A tyrosine on a helix near the C-terminus of the target, a phage protein, sits where two loops of the starting nanobody meet: CDR1 rests a phenylalanine against it, while CDR3 both packs against it and hydrogen bonds to it. Nearby lie hydrophobic strand residues, a glycine-rich loop and a short run of charged side chains.

Target sequence: MKKIPLTAVPNQAISFNAGSSYWKIRLYQNMDMMNADISRDGVIVCHGVRCFGGIPLLQYSRQYRPDYGNFVFDRDADWTLFGDGINLFYLDGAEFAEYQALATRKE

Starting nanobody: EVQLLESGGGLVQPGGSLRLSCAASGFTPLFLYDSWVRQAPGKGPEWVSGIDGFVGSTYYADSVKGRFTISRDNSKNTLYLQMNSLRAEDTAVYYCAKTILYNRKFKVVYRGQGTLVTVSS

The predicted pose of the binder on its target:
């Protein structure tokens, strides 16, 4: 699991290597919520996804495969708290599968 | 397999203090949060306190704010709850738990056997 270094600003773009892929993430404030646009190896995987805590960002895309991994905020995104209470994590394919298995387990 | 073992419970007078410990064993995924949950006799479970094991941010139920302190020793893989100014209504079985944030809700995914805390004269 990798913590993505975020800056406390309302709009940012960050690029990095993770899980054998080159990722680009744009995070931006849109009214009262934060949204993300994410590409993998130059291909758009999602755009305009809302950044809610515990909701994986990569969803419903023909360009996405679960073995690529996923991104999860530990809280609803608030740019004023990036690096101070709100974090974005990359989970690789195995880590994300475990996350989903634990999250959907009967209590 | 994650195993959680609570200790430190007992009988204490009102106004007293106790320190609970929770030893964790097995592989623990890093995205799990540590928490304390209690269950008083005849009542449902109540979340008490939580700590983000990665960042160290702490959270408390209103009923315990200012009296209880959650902490973690990562080198010992041990969670603590320092309980001060104890009251009769704090009497419960205390469980340590591992929780996950999913769909904007915390879910308990592992829980220990519990340790009894009794606050009475």
């Amino acid at each position: 699991m990798k913590k993505i270094p975020l800056t406390a600003v309302p709009n940012q773009a960050i690029s990095f290597n993770a899980g054998s892929s080159y990722w680009k993430i744009r995070l931006y404030q849109n009214m009262d919520m934060m949204n993300a646009d994410i590409s993998r190896d130059g291909v758009i995987v999602c755009h305009g996804v809302r950044c809610f805590g515990g909701i994986p960002l990569l969803q419903y895309s023909r360009q996405y495969r679960p073995d690529y991994g996923n991104f999860v905020f530990d809280r609803d995104a608030d740019w004023t708290l990036f690096g101070d209470g709100i974090n974005l994590f990359y989970l690789d394919g195995a880590e994300f599968a475990e996350y989903q298995a634990l999250a959907t387990r009967k209590e | 397999e994650v195993q959680l073992l609570e200790s430190g419970g007992g009988l204490v007078q009102p106004g007293g203090s106790l320190r609970l410990s929770c030893a964790a064993s097995g592989f623990t995924p890093l995205f799990l949060y540590d928490s304390w949950v209690r269950q008083a006799p005849g009542k449902g479970p109540e979340w008490v306190s939580g700590i983000d094991g990665f960042v160290g941010s702490t959270y408390y139920a209103d009923s315990v704010k200012g009296r209880f302190t959650i902490s973690r020793d990562n080198s010992k893989n041990t969670l603590y709850l320092q309980m001060n100014s104890l009251r009769a209504e704090d009497t419960a079985v205390y469980y340590c738990a591992k929780t996950i944030l999913y769909n904007r809700k915390f879910k308990v995914v592992y829980r220990g056997q519990g340790t009894l805390v009794t606050v009475s004269s």

All structures and outcomes here are computed rather than measured, so read every effect on binding as a prediction. Numbering is sequential along each chain and follows no antibody scheme. Each candidate carries substitutions in the binder and is compared with the parent, the best design at that point.

## Candidate 1: L101Q

L101Q, in CDR3, is predicted to diminish binding. The parent's leucine lies against target G53, G54 and D74, with its backbone hydrogen bonded to target Y99. The glutamine variant cannot be placed reliably. Glycines leave a flat stretch of backbone exposed, which probably suits a nonpolar cover better than an amide.

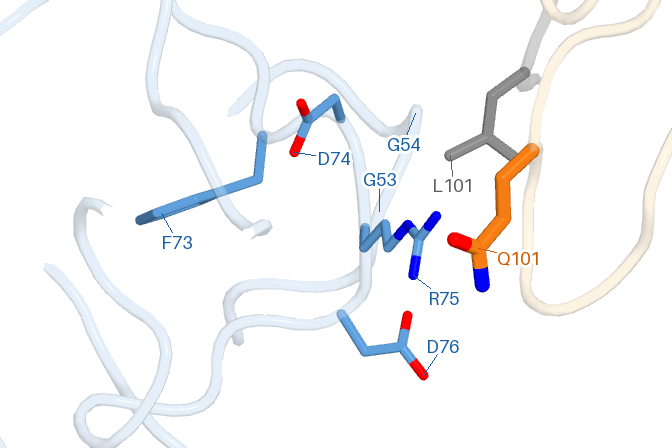
L101Q beside target G53, G54 and D74, with the old side chain gray, the new one orange and target residues blue. These views use one predicted model apiece and draw its polar contacts as dashes; the text goes by what most predictions agree on, which may be fewer bonds.

## Candidate 2: R104W

With R104W in CDR3, the design is far inferior by the score. Arginine packs against target F52 and I55, pairs backbone to backbone with G53, and forms a salt bridge with D76. Tryptophan yields no dependable pose, plausibly because its rigid ring adds bulk and offers the aspartate no charge.

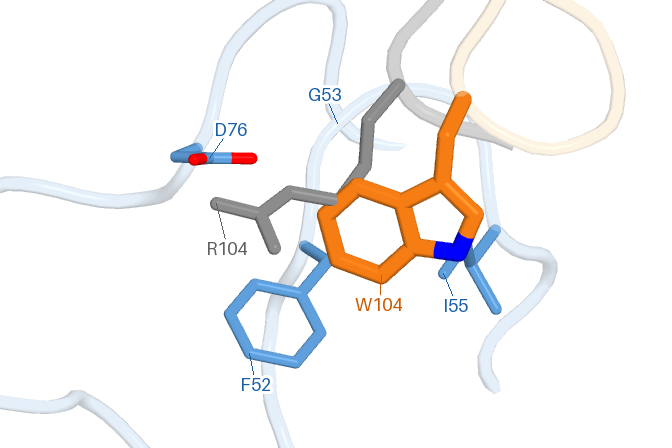
R104W overlaid on the parent's pose, near target F52, G53, I55 and D76.

## Candidate 3: L32K and F54Y

Pairing L32K in CDR1 with F54Y in CDR2 is predicted to diminish binding sharply. Binder L32 only grazes target L102, while binder F54 sits against target M1, K3 and F89. Both substitutions bring polar groups to largely nonpolar surroundings, but the modeled complex is uncertain and neither can be singled out.

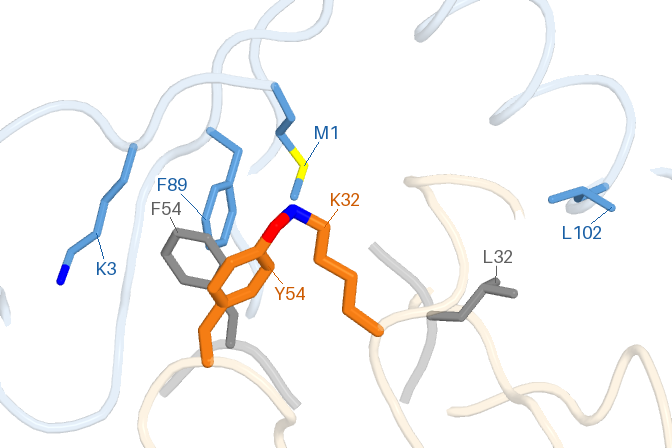
F54Y and L32K laid onto the parent's pose, with target M1, K3, F89 and L102.

## Candidate 4: L30G and S57D

L30G in CDR1 with S57D in CDR2 is far superior by the score, and this becomes the parent. Position 30 brushes target M1 before and after. The new aspartate lightly touches target G85 and N87, where serine had no stable partner, and binder I100 gains packing on target L102. These small changes do not explain so large a gain. Glycine may let CDR1 settle differently, but the substitutions are not tested separately.

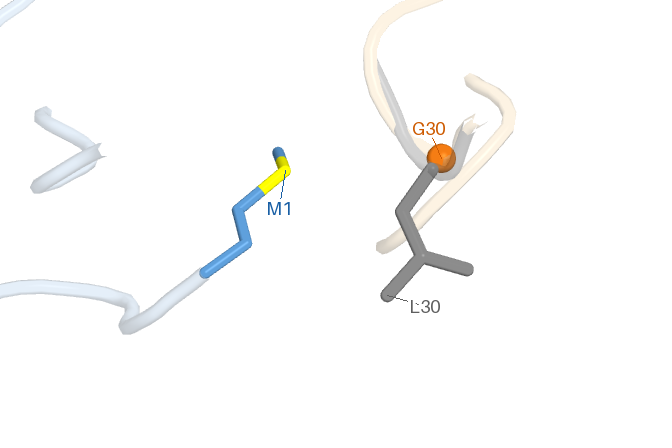
L30G next to target M1.

## Candidate 5: D52S

D52S, in CDR2, is predicted to boost binding and is carried forward. The binder's aspartate lies close to target D74, whereas serine makes no lasting contact. Relief of charge repulsion is the likely reason, though it may be partial, since binder D57 now approaches the same target aspartate.

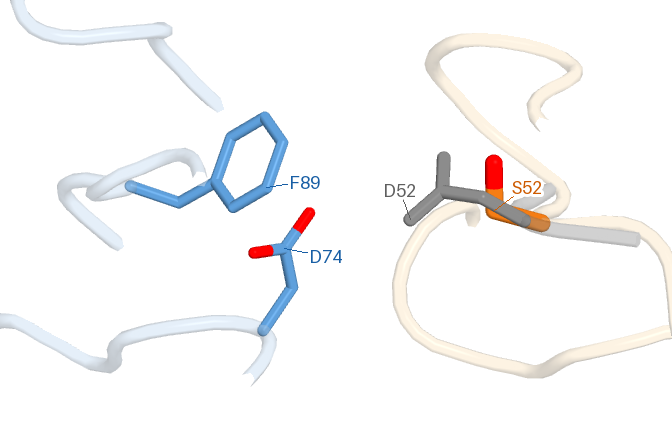
D52S with target D74 and F89.

## Candidate 6: Y59R and R104K

Y59R in CDR2 and R104K in CDR3 leave predicted binding essentially unchanged, so the parent stays. Binder R59 still packs on target R75 and adds a hydrogen bond to the D74 backbone, but puts like charges together. Binder K104 keeps the arginine's contacts with target F52, G53 and D76, losing I55. Elsewhere, binder D57 gains a hydrogen bond to target N87, and binder Y33 loses its bond to target D74. Gains and losses may cancel, and lysine seems to preserve the main job of position 104.

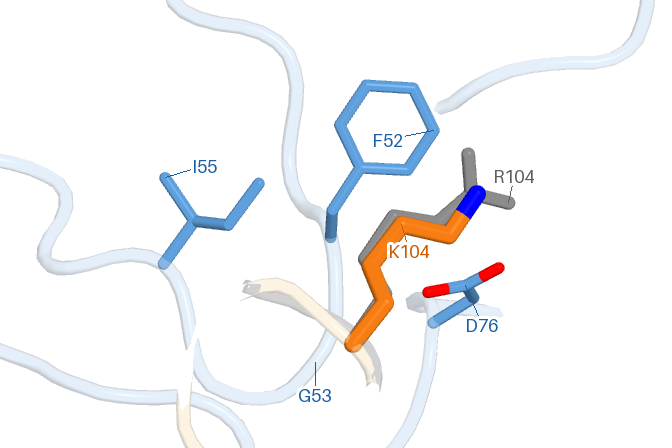
R104K among target F52, G53, I55 and D76.

## Candidate 7: F31Y

The CDR1 substitution F31Y is inferior by the score. Phenylalanine nestles among target M1, L91, E98, Y99 and L102, of which tyrosine retains only Y99 and L102. Binder V55 also leaves target F89, and a new hydrogen bond from binder Y59 to the target's G85 backbone does not compensate. This hydrophobic pocket appears to accommodate a hydroxyl poorly.

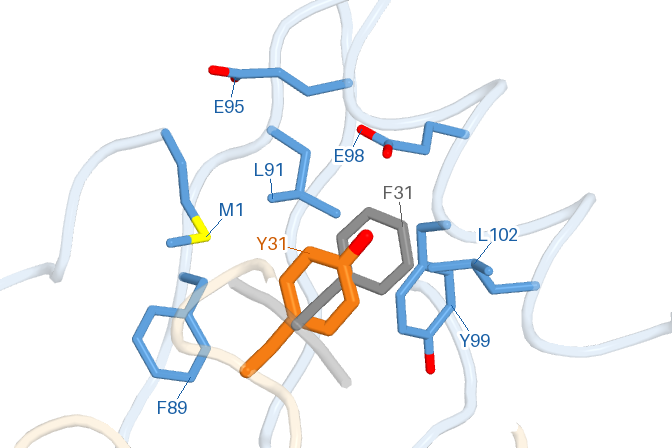
F31Y amid target M1, L91, E98, Y99 and L102.

## Candidate 8: F54V and V108Y

Together, F54V in CDR2 and V108Y in CDR3 are predicted to diminish binding. Position 54 still packs against target M1 and F89, and position 108 still just skims target E107, so the contacts offer no clear explanation. Valine may cover less of the hydrophobic surface, but its effect is not isolated.

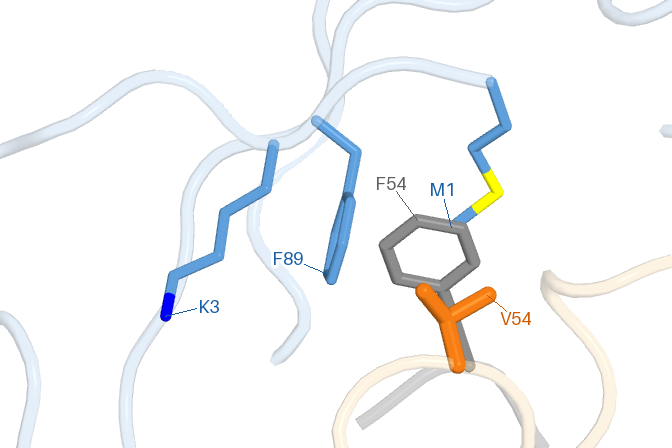
F54V facing target M1, K3 and F89.

## Candidate 9: L101E and Y110D

The CDR3 pair L101E and Y110D is far inferior by the score. In the parent, L101 covers the target's glycine loop, while Y110 makes only glancing contact with target L102 and R105. No trustworthy pose emerges for the variant. A carboxylate beside target D74 is a reasonable suspect, in line with the glutamine result, although Y110D may contribute.

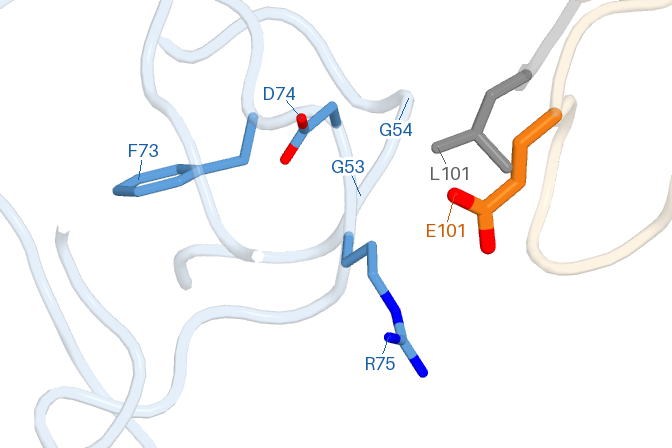
L101E superposed on the parent's pose, by target G53, G54, D74 and R75.

## Candidate 10: Y33S and Y110E

Y33S in CDR1 with Y110E in CDR3 is predicted to diminish binding. Serine gives up the tyrosine's hydrogen bond to the target's D74 backbone, while glutamate turns a marginal contact into a salt bridge with target R105. Salt bridges at an interface's edge often bring little, and this one may not repay the loss of the aromatic side chains.

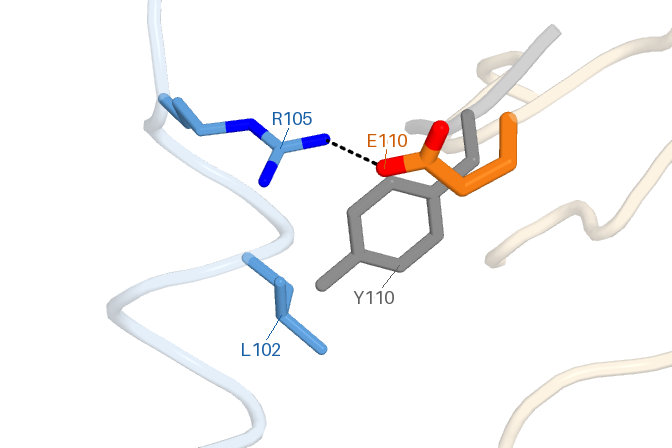
Y110E alongside target L102 and R105.

## Candidate 11: L101F

L101F is level with the parent by the score and is not kept. The ring preserves the leucine's contacts and also reaches target R75, and binder Y59 gains a hydrogen bond to the target's G85 backbone. In exchange, binder F31 loses target L91 and binder Y33 loses its bond to target D74. Position 101 seems to need hydrophobic character more than one exact shape.

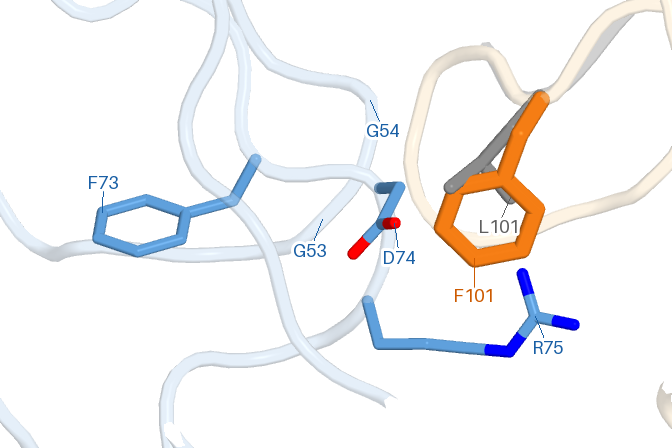
L101F with target G53, G54, D74 and R75.

## Candidate 12: K107V

K107V, in CDR3, is predicted to diminish binding. Lysine hydrogen bonds to the backbone of target A103 and R105 at the end of the helix, while valine merely brushes A103. Binder L32 and I100 also lose their packing on target L102. A helix's C-terminal end exposes carbonyls, which a long, positive side chain is probably well suited to cap.

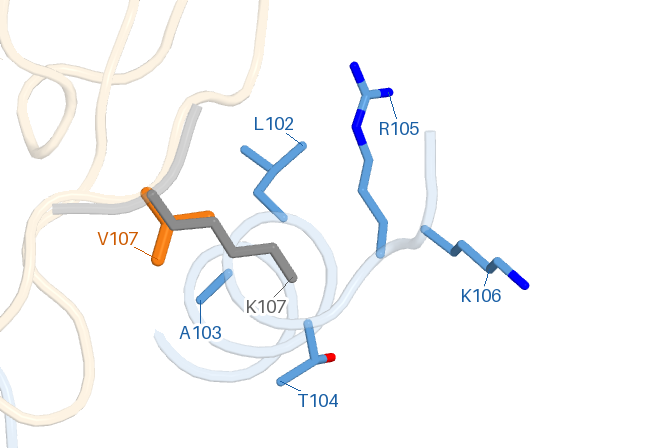
K107V near target L102, A103 and R105.

## Candidate 13: V55T and Y59W

Combining V55T and Y59W in CDR2 is superior by the score, giving a new parent. Threonine stays against target F89, and tryptophan against target R75. Binder D57 gains a hydrogen bond to target N87, while binder F31 loses target M1 and binder Y33 loses its bond to target D74. An indole offers arginine a broader face for cation–π contact, a plausible benefit, though the credit belongs to the pair.

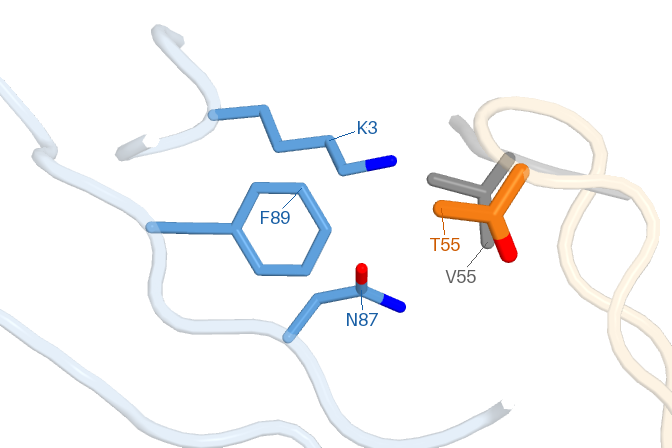
V55T beside target K3, N87 and F89.

## Candidate 14: L32F and R104F

L32F in CDR1 plus R104F in CDR3 is predicted to diminish binding greatly. The parent's L32 packs on target L102 and its R104 pairs with target D76, whereas the variant has no reliable placement. As with tryptophan, an aromatic ring at 104 cannot form that salt bridge, though crowding at position 32 could also matter.

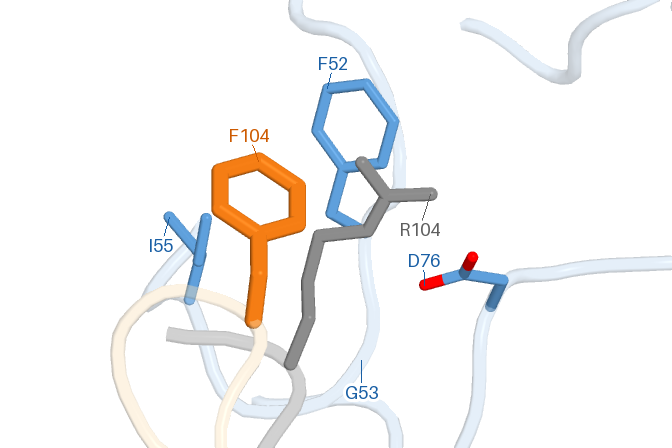
R104F with target F52, G53, I55 and D76.

## Candidate 15: F31L

F31L is far inferior by the score. Phenylalanine contacts target L91, E98, Y99 and L102. Leucine keeps L91 and Y99 but trades the other helix contacts for target M1, V72 and F89. Hydrophobicity alone seems insufficient here, and the flat ring may be what bridges strand and helix.

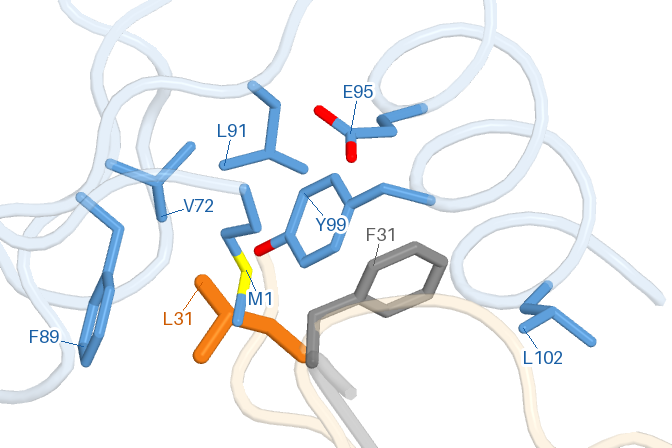
F31L among target M1, V72, F89, L91, Y99 and L102.

## Candidate 16: G30L and F31S

G30L and F31S, neighbors in CDR1, are predicted to diminish binding severely. The restored leucine packs on target E95 and E98, where glycine only grazed M1, but serine holds none of the phenylalanine's contacts. Extra packing by binder F54, K107 and Y110 does not make up the difference. An emptied pocket fits the other results at position 31, although losing the glycine may add to the cost.

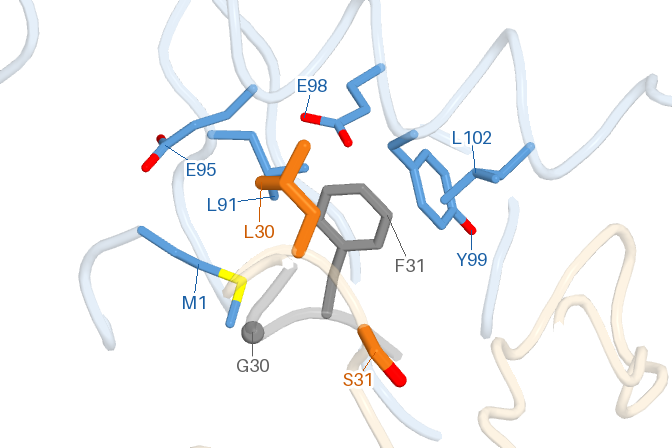
F31S and G30L with target M1, L91, E95, E98, Y99 and L102.

## What the predictions favor

The best design overall is candidate 13, which carries L30G, D52S, V55T, S57D and Y59W and is far superior to the start by the score.

Final nanobody: EVQLLESGGGLVQPGGSLRLSCAASGFTPGFLYDSWVRQAPGKGPEWVSGISGFTGDTWYADSVKGRFTISRDNSKNTLYLQMNSLRAEDTAVYYCAKTILYNRKFKVVYRGQGTLVTVSS

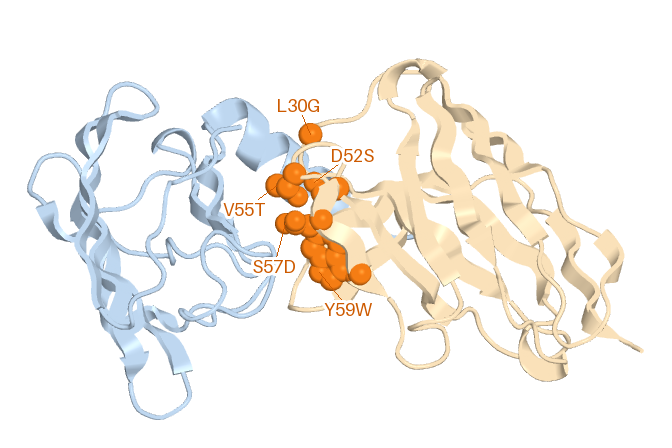
The final complex, with the target pale blue, the binder pale orange and side chains that differ from the start as orange spheres.

The final interface is modeled with confidence, and binder positions 31, 101, 104 and 107 appear to carry it. The predictions favor phenylalanine at 31, between target L91 and the helix bearing Y99, and leucine or phenylalanine at 101, over target G53 and G54. They favor a long, positive side chain at 104 to reach target D76, and lysine at 107 to meet the end of the helix.

Around that core, they prefer serine to aspartate at binder position 52, and they favor glycine at 30 together with aspartate at 57, and threonine at 55 together with tryptophan at 59. Binder L32 and F54 are sensible to keep, though each is changed only alongside another substitution. The predictions argue against shrinking or hydroxylating binder F31, making 101 polar or acidic, and putting an aromatic ring at 104.